The target is the DUF4783 domain-containing protein of Crocinitomicaceae bacterium TMED16.

Target sequence: MKVVLFYFQFLLLGTFFSGDLPYNEIAAAFEKNDATSVISYCENPVLLVVDGTEGIYNHAQASMVLMEFFKHHPGGDFDYEFQGKEEDDDIFSAARYVTETESLSVQLSFSTELSNKIQSIQIRN

Starting minibinder sequence: EVYLTRSEIRKVLKGFPDTALRQAVKFELRRKGEKKKDGRFSKEDVEKVFEEIKEKYKGLDPEWLEELEKMQKKIFELFEEKKKKQ

The two are predicted to dock like this:
Amino acid sequence: MKVVLFYFQFLLLGTFFSGDLPYNEIAAAFEKNDATSVISYCENPVLLVVDGTEGIYNHAQASMVLMEFFKHHPGGDFDYEFQGKEEDDDIFSAARYVTETESLSVQLSFSTELSNKIQSIQIRN
Amino acid sequence: EVYLTRSEIRKVLKGFPDTALRQAVKFELRRKGEKKKDGRFSKEDVEKVFEEIKEKYKGLDPEWLEELEKMQKKIFELFEEKKKKQ
């Protein structure tokens, strides 16, 4: 098996490796209003600060919270404004979720020790 | 009187497991820090952050209370270390 074919195969299967953060997949899940898909990129449990709710939730609870968010904020475009590291080397991303009537700030913090999964989602006006 | 910045406190927190609980502490520090002109925390400010988190999550997981107390103790050690250098 040649090195070029090996890299090509890994690029096709990139969603199975946690070396690259799944930024495009998370954005697509937000735009599809797919709460279960967004939460599938999160650690279990995950911190949510969403729609006046703040708590540490398991995946089932977190999915319900995010489903309620999408019910009240349907059909938004999700655009990253920043992808990088904070001063303490924690991986952090900032985005906007923009519907026809509102623009919401979305902040994602990632775990780097286990799987590069989302450890917190904060959505605010 | 000794103060710590949010950055100094977050450096201490990096010594603890990368969990949703650590993120909850960081979030509360950010929230409290936004209400402060210079983002500096007194020992009393840190005590209030941990009291609020312990109250919010009490009864859910006894290991979280222990972990929060370890975090708070480590931050207080930094206050004492900085006090000695003054």

All structures and effects described here are computed, and none is measured by experiment.

The first variant changes binder serine 7 to alanine, lysine 26 to asparagine and glutamate 34 to glutamine. Ser7 grazes target Glu87, while Lys26 forms salt bridges with target Glu86, Asp88 and Asp90, and Glu34 with target Arg124. Predicted binding under these edits is severely impaired. No reliable pose emerges, possibly because neutral amides cannot replace the charge pairs.

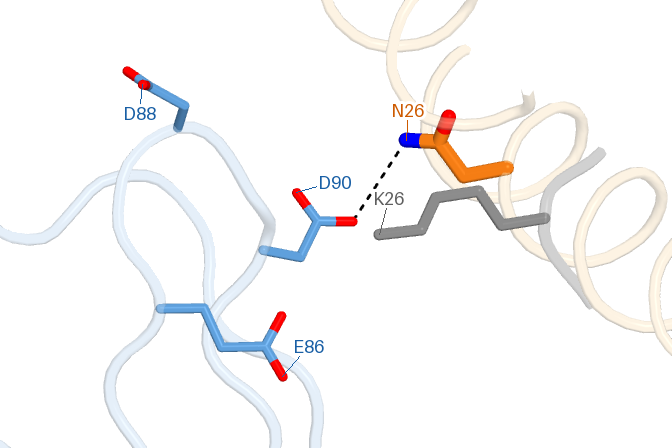
Lysine 26 to asparagine beside target Glu86, Asp88 and Asp90, with the old side chain gray, the new one orange and target residues blue. These views use one predicted model apiece and draw its polar contacts as dashes; the description keeps to bonds found in a majority of the models.

The next variant changes proline 17 to threonine and glutamate 34 to leucine, removing a loop residue that brushes target Glu113 and the partner of target Arg124. Predicted binding drops sharply. Thr17 packs against target Leu114, but Leu34 makes no lasting contact, and binder Asp18 loses its hydrogen bond to target Ser111. A looser loop or the missing salt bridge could be responsible.

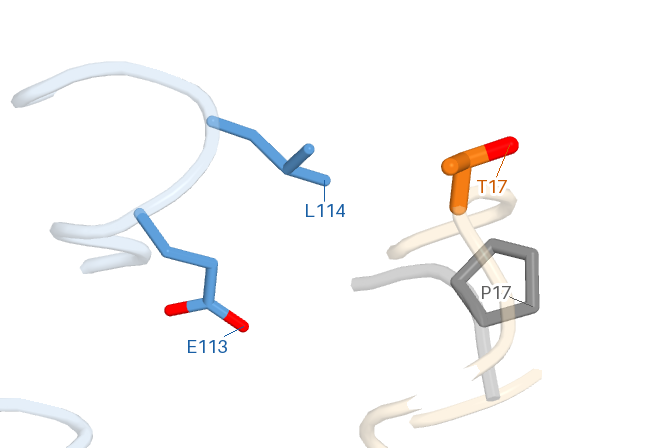
Proline 17 to threonine, with target Glu113 and Leu114.

Lysine 14 to histidine is paired with lysine 26 to arginine. Lys14, in helix 1, lies against target Asp88, hydrogen-bonds to its backbone and pairs with target Asp90, sharing Lys26's acidic patch. These edits render the modelled binder far less sticky. The complex cannot be placed with confidence; histidine is shorter and mostly neutral, and arginine's broad tip may not fit where lysine does.

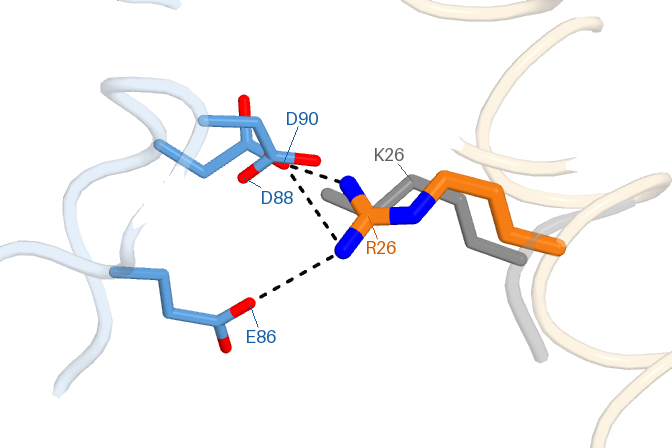
Lysine 26 to arginine, with target Glu86, Asp88 and Asp90.

Another variant changes arginine 10 to lysine, alanine 24 to arginine and glutamate 34 to tyrosine. Arg10 pairs with target Glu86 and Asp88, Ala24 rests on target Leu47, and Glu34 pairs with target Arg124. Grafting these edits onto the parent sequence greatly loosens its predicted grip. No dependable pose results, perhaps because a long, charged residue at position 24 crowds a nonpolar contact.

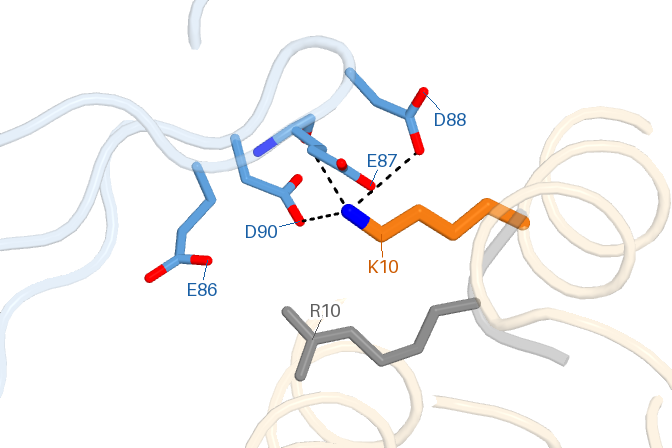
Arginine 10 to lysine, with target Glu86, Glu87, Asp88 and Asp90.

Arginine 6 to leucine and arginine 10 to alanine both alter helix 1, where Arg6 has no stable target contact and Arg10 pairs with target Glu86 and Asp88. This variant is predicted to bind more strongly than the parent sequence, which it replaces. Leu6 packs against target Glu87 and Ala10 against target Asp88, while binder Ala20 gains contact with target Pro45. Shorter side chains may let the helix settle closer, although neither edit is tested alone.

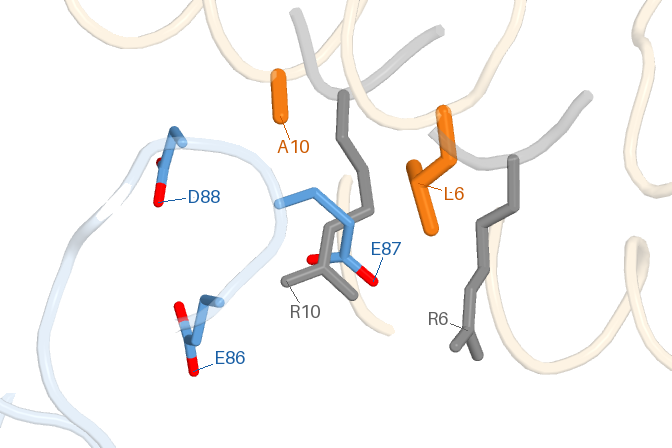
Arginine 10 to alanine and arginine 6 to leucine, with target Glu86, Glu87 and Asp88.

The next edits are arginine 31 to lysine, lysine 56 to glycine and tryptophan 64 to methionine. Arg31 and Lys56 both pair with target Glu54, and Trp64, in helix 4, lies against target Ile56. Predicted binding is improved, and all three edits enter the parent sequence. Lys31 keeps its salt bridge, Gly56 only skims target Glu54, and Met64 covers target Pro45 as well as Ile56. Binder Ala20 and Tyr57 also reach target Leu47, suggesting that the edits together permit a snugger nonpolar fit.

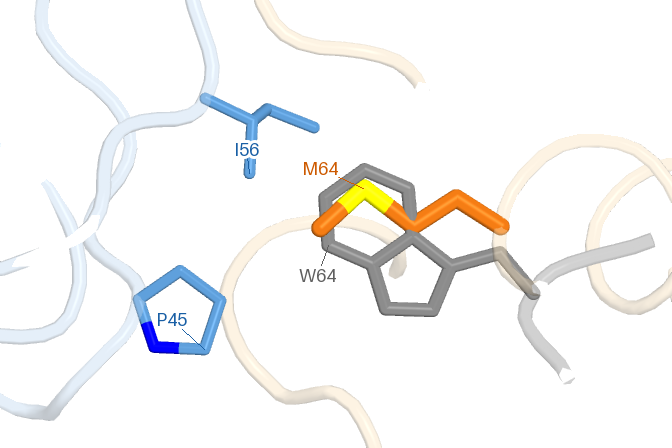
Tryptophan 64 to methionine, with target Pro45 and Ile56.

Phenylalanine 27 to tryptophan is combined with lysine 31 to phenylalanine and leucine 60 to tyrosine. Phe27 packs against target Val49 and Gln122, Lys31 pairs with target Glu54, and Leu60 grazes target Ile56. Predicted binding falls steeply. No credible pose is found, plausibly because the larger rings crowd the interface while a charge pair disappears.

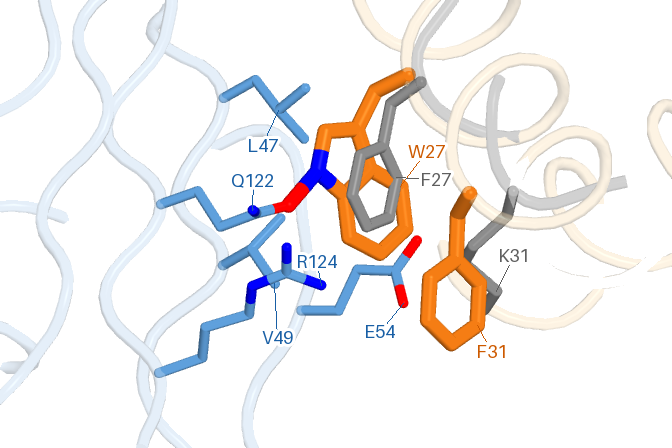
Phenylalanine 27 to tryptophan and lysine 31 to phenylalanine, with target Leu47, Val49, Glu54, Gln122 and Arg124.

The following variant changes glutamine 23 to arginine and tyrosine 57 to lysine. Gln23, in helix 2, hydrogen-bonds to target Glu86, Ser109 and Ser120 and contacts Leu47 and Gln119; binder Tyr57 covers target Leu47, Glu54 and Ile56. The edits make the modelled binder much less adherent. Arg23 pairs with target Glu86 but loses Ser120, and Lys57 pairs with target Glu54 but leaves Leu47 and Ile56. New salt bridges apparently cannot compensate for the lost hydrogen bonding and nonpolar packing.

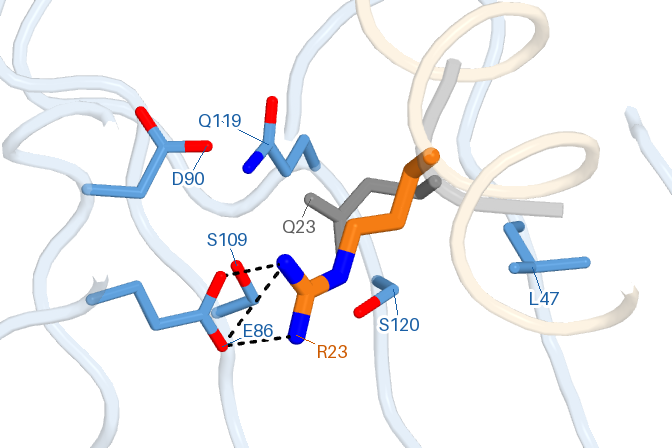
Glutamine 23 to arginine, with target Leu47, Glu86, Asp90, Ser109, Gln119 and Ser120.

Arginine 22 to leucine accompanies glutamine 23 to tyrosine. Arg22 lightly touches target Asp90, Leu114 and Gln119, beside the hydrogen bonds of Gln23. Introducing this pair loosens the predicted grip. Leu22 finds no steady partner, and Tyr23 bonds to target Asp90 and the Ser111 backbone instead of Glu86, Ser109 and Ser120. Glutamine's compact amide, both donor and acceptor, probably suits this polar site better.

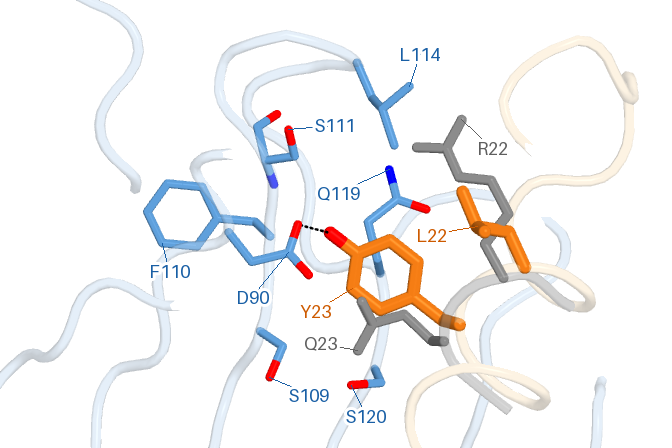
Glutamine 23 to tyrosine and arginine 22 to leucine, with target Asp90, Ser109, Phe110, Ser111, Leu114, Gln119 and Ser120.

Glutamate 1 to serine and glycine 56 to asparagine replace a terminal residue without regular target contact and one that skims target Glu54. This variant is expected to bind on par with the parent sequence, which is retained. Ser1 and Asn56 behave like their predecessors, consistent with peripheral positions.

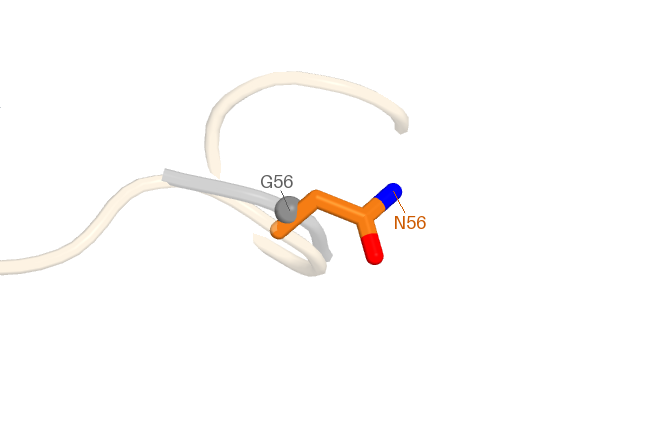
Glycine 56 to asparagine, with no target residue near enough to draw.

Serine 7 to alanine is next combined with phenylalanine 27 to tyrosine. Ser7 brushes target Glu87, and Phe27 rests on target Val49 and Gln122. Predicted binding is preserved, and the parent sequence stands. Ala7 remains marginal, while Tyr27 keeps the ring's contacts and adds target Glu54. The site seems to accept an added hydroxyl.

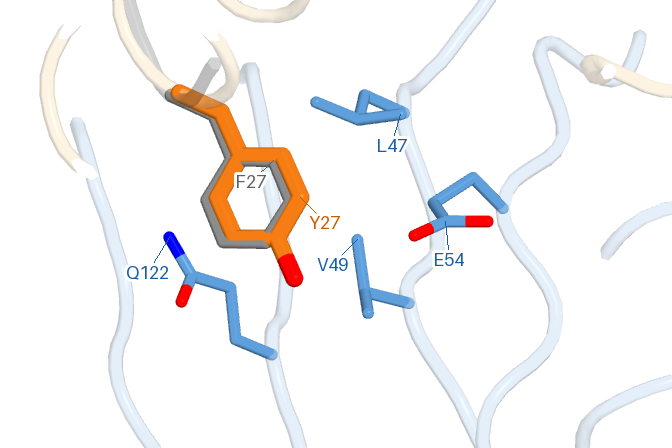
Phenylalanine 27 to tyrosine, with target Leu47, Val49, Glu54 and Gln122.

A further variant changes leucine 21 to valine, lysine 26 to arginine and glutamate 28 to lysine. Leu21 packs against target Ile56, Lys26 now pairs with target Glu86 and Asp88, and Glu28 sits near the like-charged target Glu54. Predicted binding drops substantially. Lys28 gains a salt bridge to target Glu54, but Val21 scarcely reaches target Ile56 and Arg26 switches to target Asp90. The thinner packing and displaced charge pair probably outweigh the gain.

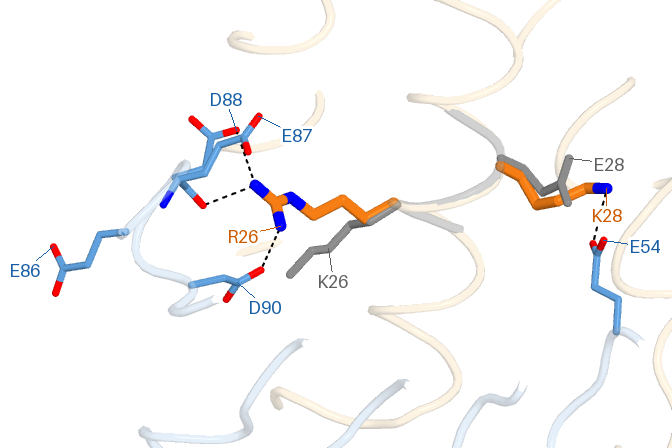
Lysine 26 to arginine and glutamate 28 to lysine, with target Glu54, Glu86, Glu87, Asp88 and Asp90.

Leucine 6 to tryptophan and alanine 20 to leucine enlarge residues that contact, respectively, target Glu87 and the target patch of Pro45, Val46, Leu47 and Ile56. The modelled binder becomes far less sticky. Trp6 only grazes target Glu86 and Glu87, and Leu20 trades target Leu47 for Gln119. Binder Leu21 and Gln23 also lose nonpolar contacts, suggesting that bulk at position 20 pushes helix 2 out of place.

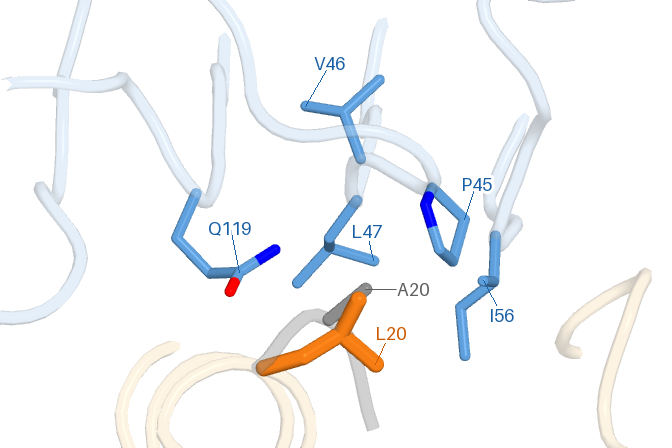
Alanine 20 to leucine, with target Pro45, Val46, Leu47, Ile56 and Gln119.

Arginine 22 to tyrosine is paired with lysine 31 to leucine. Arg22 skims target Asp90, Leu114 and Gln119, and Lys31 pairs with target Glu54. Grafting these edits onto the parent sequence weakens its predicted hold. Tyr22 bonds to target Asp90 and packs against Leu114, but Leu31 is unengaged and binder Gln23 loses its bonds to target Glu86 and Ser109. Either loss could explain the decline.

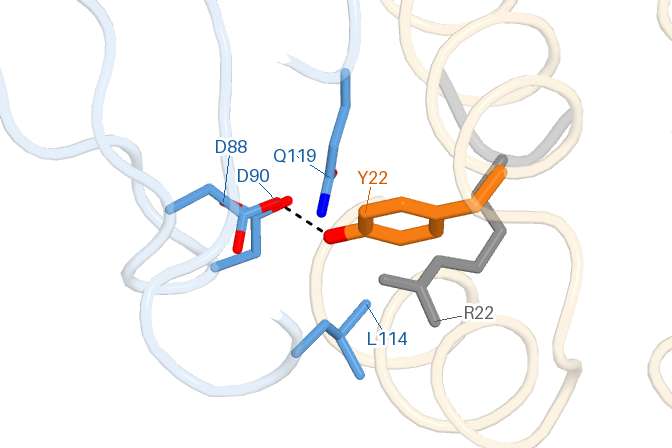
Arginine 22 to tyrosine, with target Asp88, Asp90, Leu114 and Gln119.

The next variant changes alanine 10 to leucine, phenylalanine 27 to isoleucine and leucine 60 to proline. Ala10 contacts target Asp88, Phe27 spans target Val49 and Gln122, and Leu60 brushes target Ile56. The variant is expected to bind more weakly than the parent sequence. Leu10 and Pro60 keep similar contacts, but Ile27 loses target Val49, perhaps because a branched side chain lacks the ring's reach.

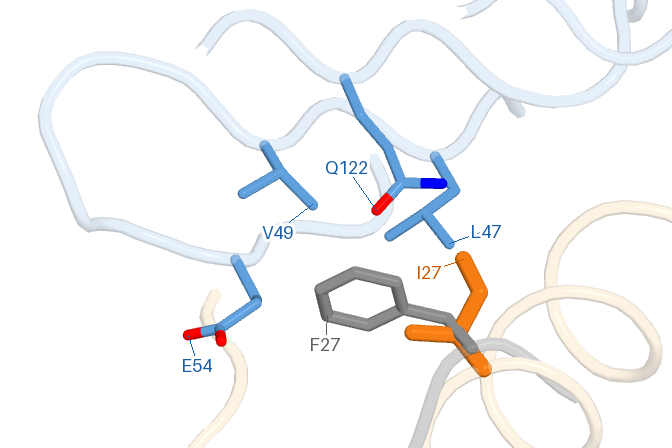
Phenylalanine 27 to isoleucine, with target Leu47, Val49, Glu54 and Gln122.

Threonine 19 to valine is combined with glutamate 28 to arginine and methionine 64 to isoleucine. Thr19 lies against target Gln119, Glu28 near target Glu54, and Met64 over target Pro45 and Ile56. Predicted binding is impaired. Val19 keeps its contact and Arg28 pairs with target Glu54, but Ile64 disengages and binder Ala20 loses target Val46 and Leu47. Again, a new salt bridge seems not to offset lost packing.

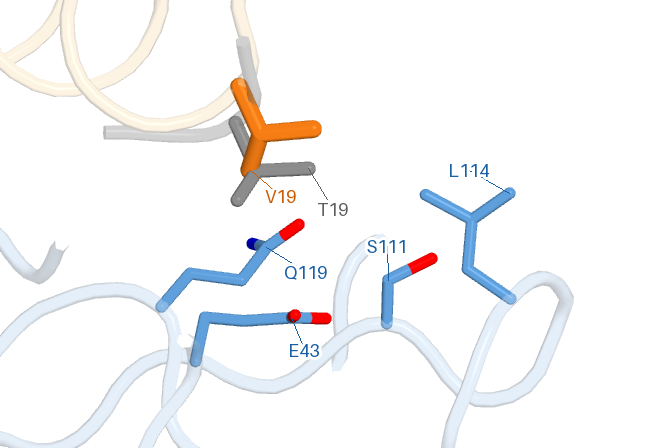
Threonine 19 to valine, with target Glu43, Ser111, Leu114 and Gln119.

Glutamate 28 to tyrosine and lysine 31 to arginine both concern target Glu54, which carries the same charge as Glu28 and pairs with Lys31. Predicted binding drops markedly. Tyr28 makes no lasting contact, and Arg31 keeps the salt bridge. Elsewhere, binder Ala20 loses target Leu47 and Gln23 loses target Glu86, but the local contacts do not explain so large a fall.

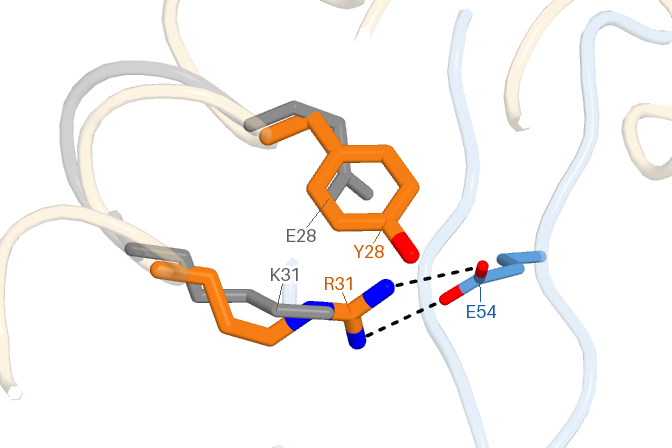
Lysine 31 to arginine and glutamate 28 to tyrosine, with target Glu54.

The best design carries arginine 6 to leucine, arginine 10 to alanine, arginine 31 to lysine, lysine 56 to glycine and tryptophan 64 to methionine. Its interface is confidently modelled, and its predicted binding far exceeds that of the starting design.

Final sequence: EVYLTLSEIAKVLKGFPDTALRQAVKFELRKKGEKKKDGRFSKEDVEKVFEEIKEGYKGLDPEMLEELEKMQKKIFELFEEKKKKQ

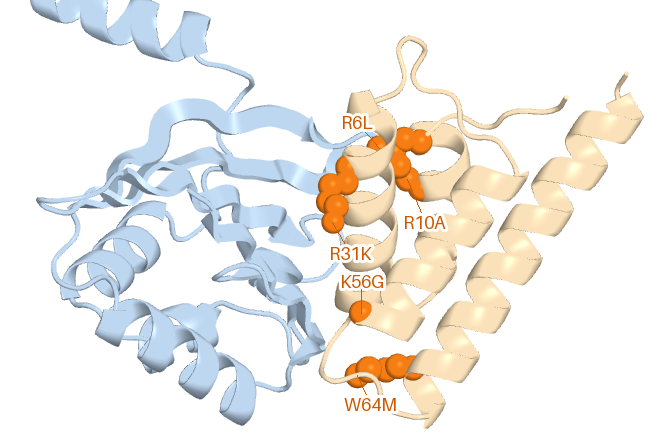
The final complex, with the target pale blue, the binder pale orange and side chains that differ from the start as orange spheres.

Although edits are only tested in groups, the predictions favor close nonpolar coverage of target Pro45, Val46, Leu47 and Ile56, supplied by a small binder residue at 20, leucine at 21, tyrosine at 57 and flexible methionine at 64. Binder Lys58 adds backbone hydrogen bonds to the target strand at Glu54 and Ile56. Position 23 suits glutamine, bonding to target Glu86, Ser109 and Ser120, and position 27 suits phenylalanine or tyrosine over target Val49 and Gln122. The target's acidic residues are matched by binder Lys14, Lys26, Arg30 and Lys31, while leucine at 6 and alanine at 10 suffice against target Glu87 and Asp88.

The predictions disfavor variants with added bulk at binder positions 20 or 24, tryptophan at 27, shorter branched residues at 21, 27 or 64, or replacements for Gln23, Lys26 or Glu34. Even replacing Glu28, despite its like-charged target neighbor, accompanies weaker predicted binding each time. Above all, they favor keeping the packing and hydrogen bonds of helix 2 over adding salt bridges.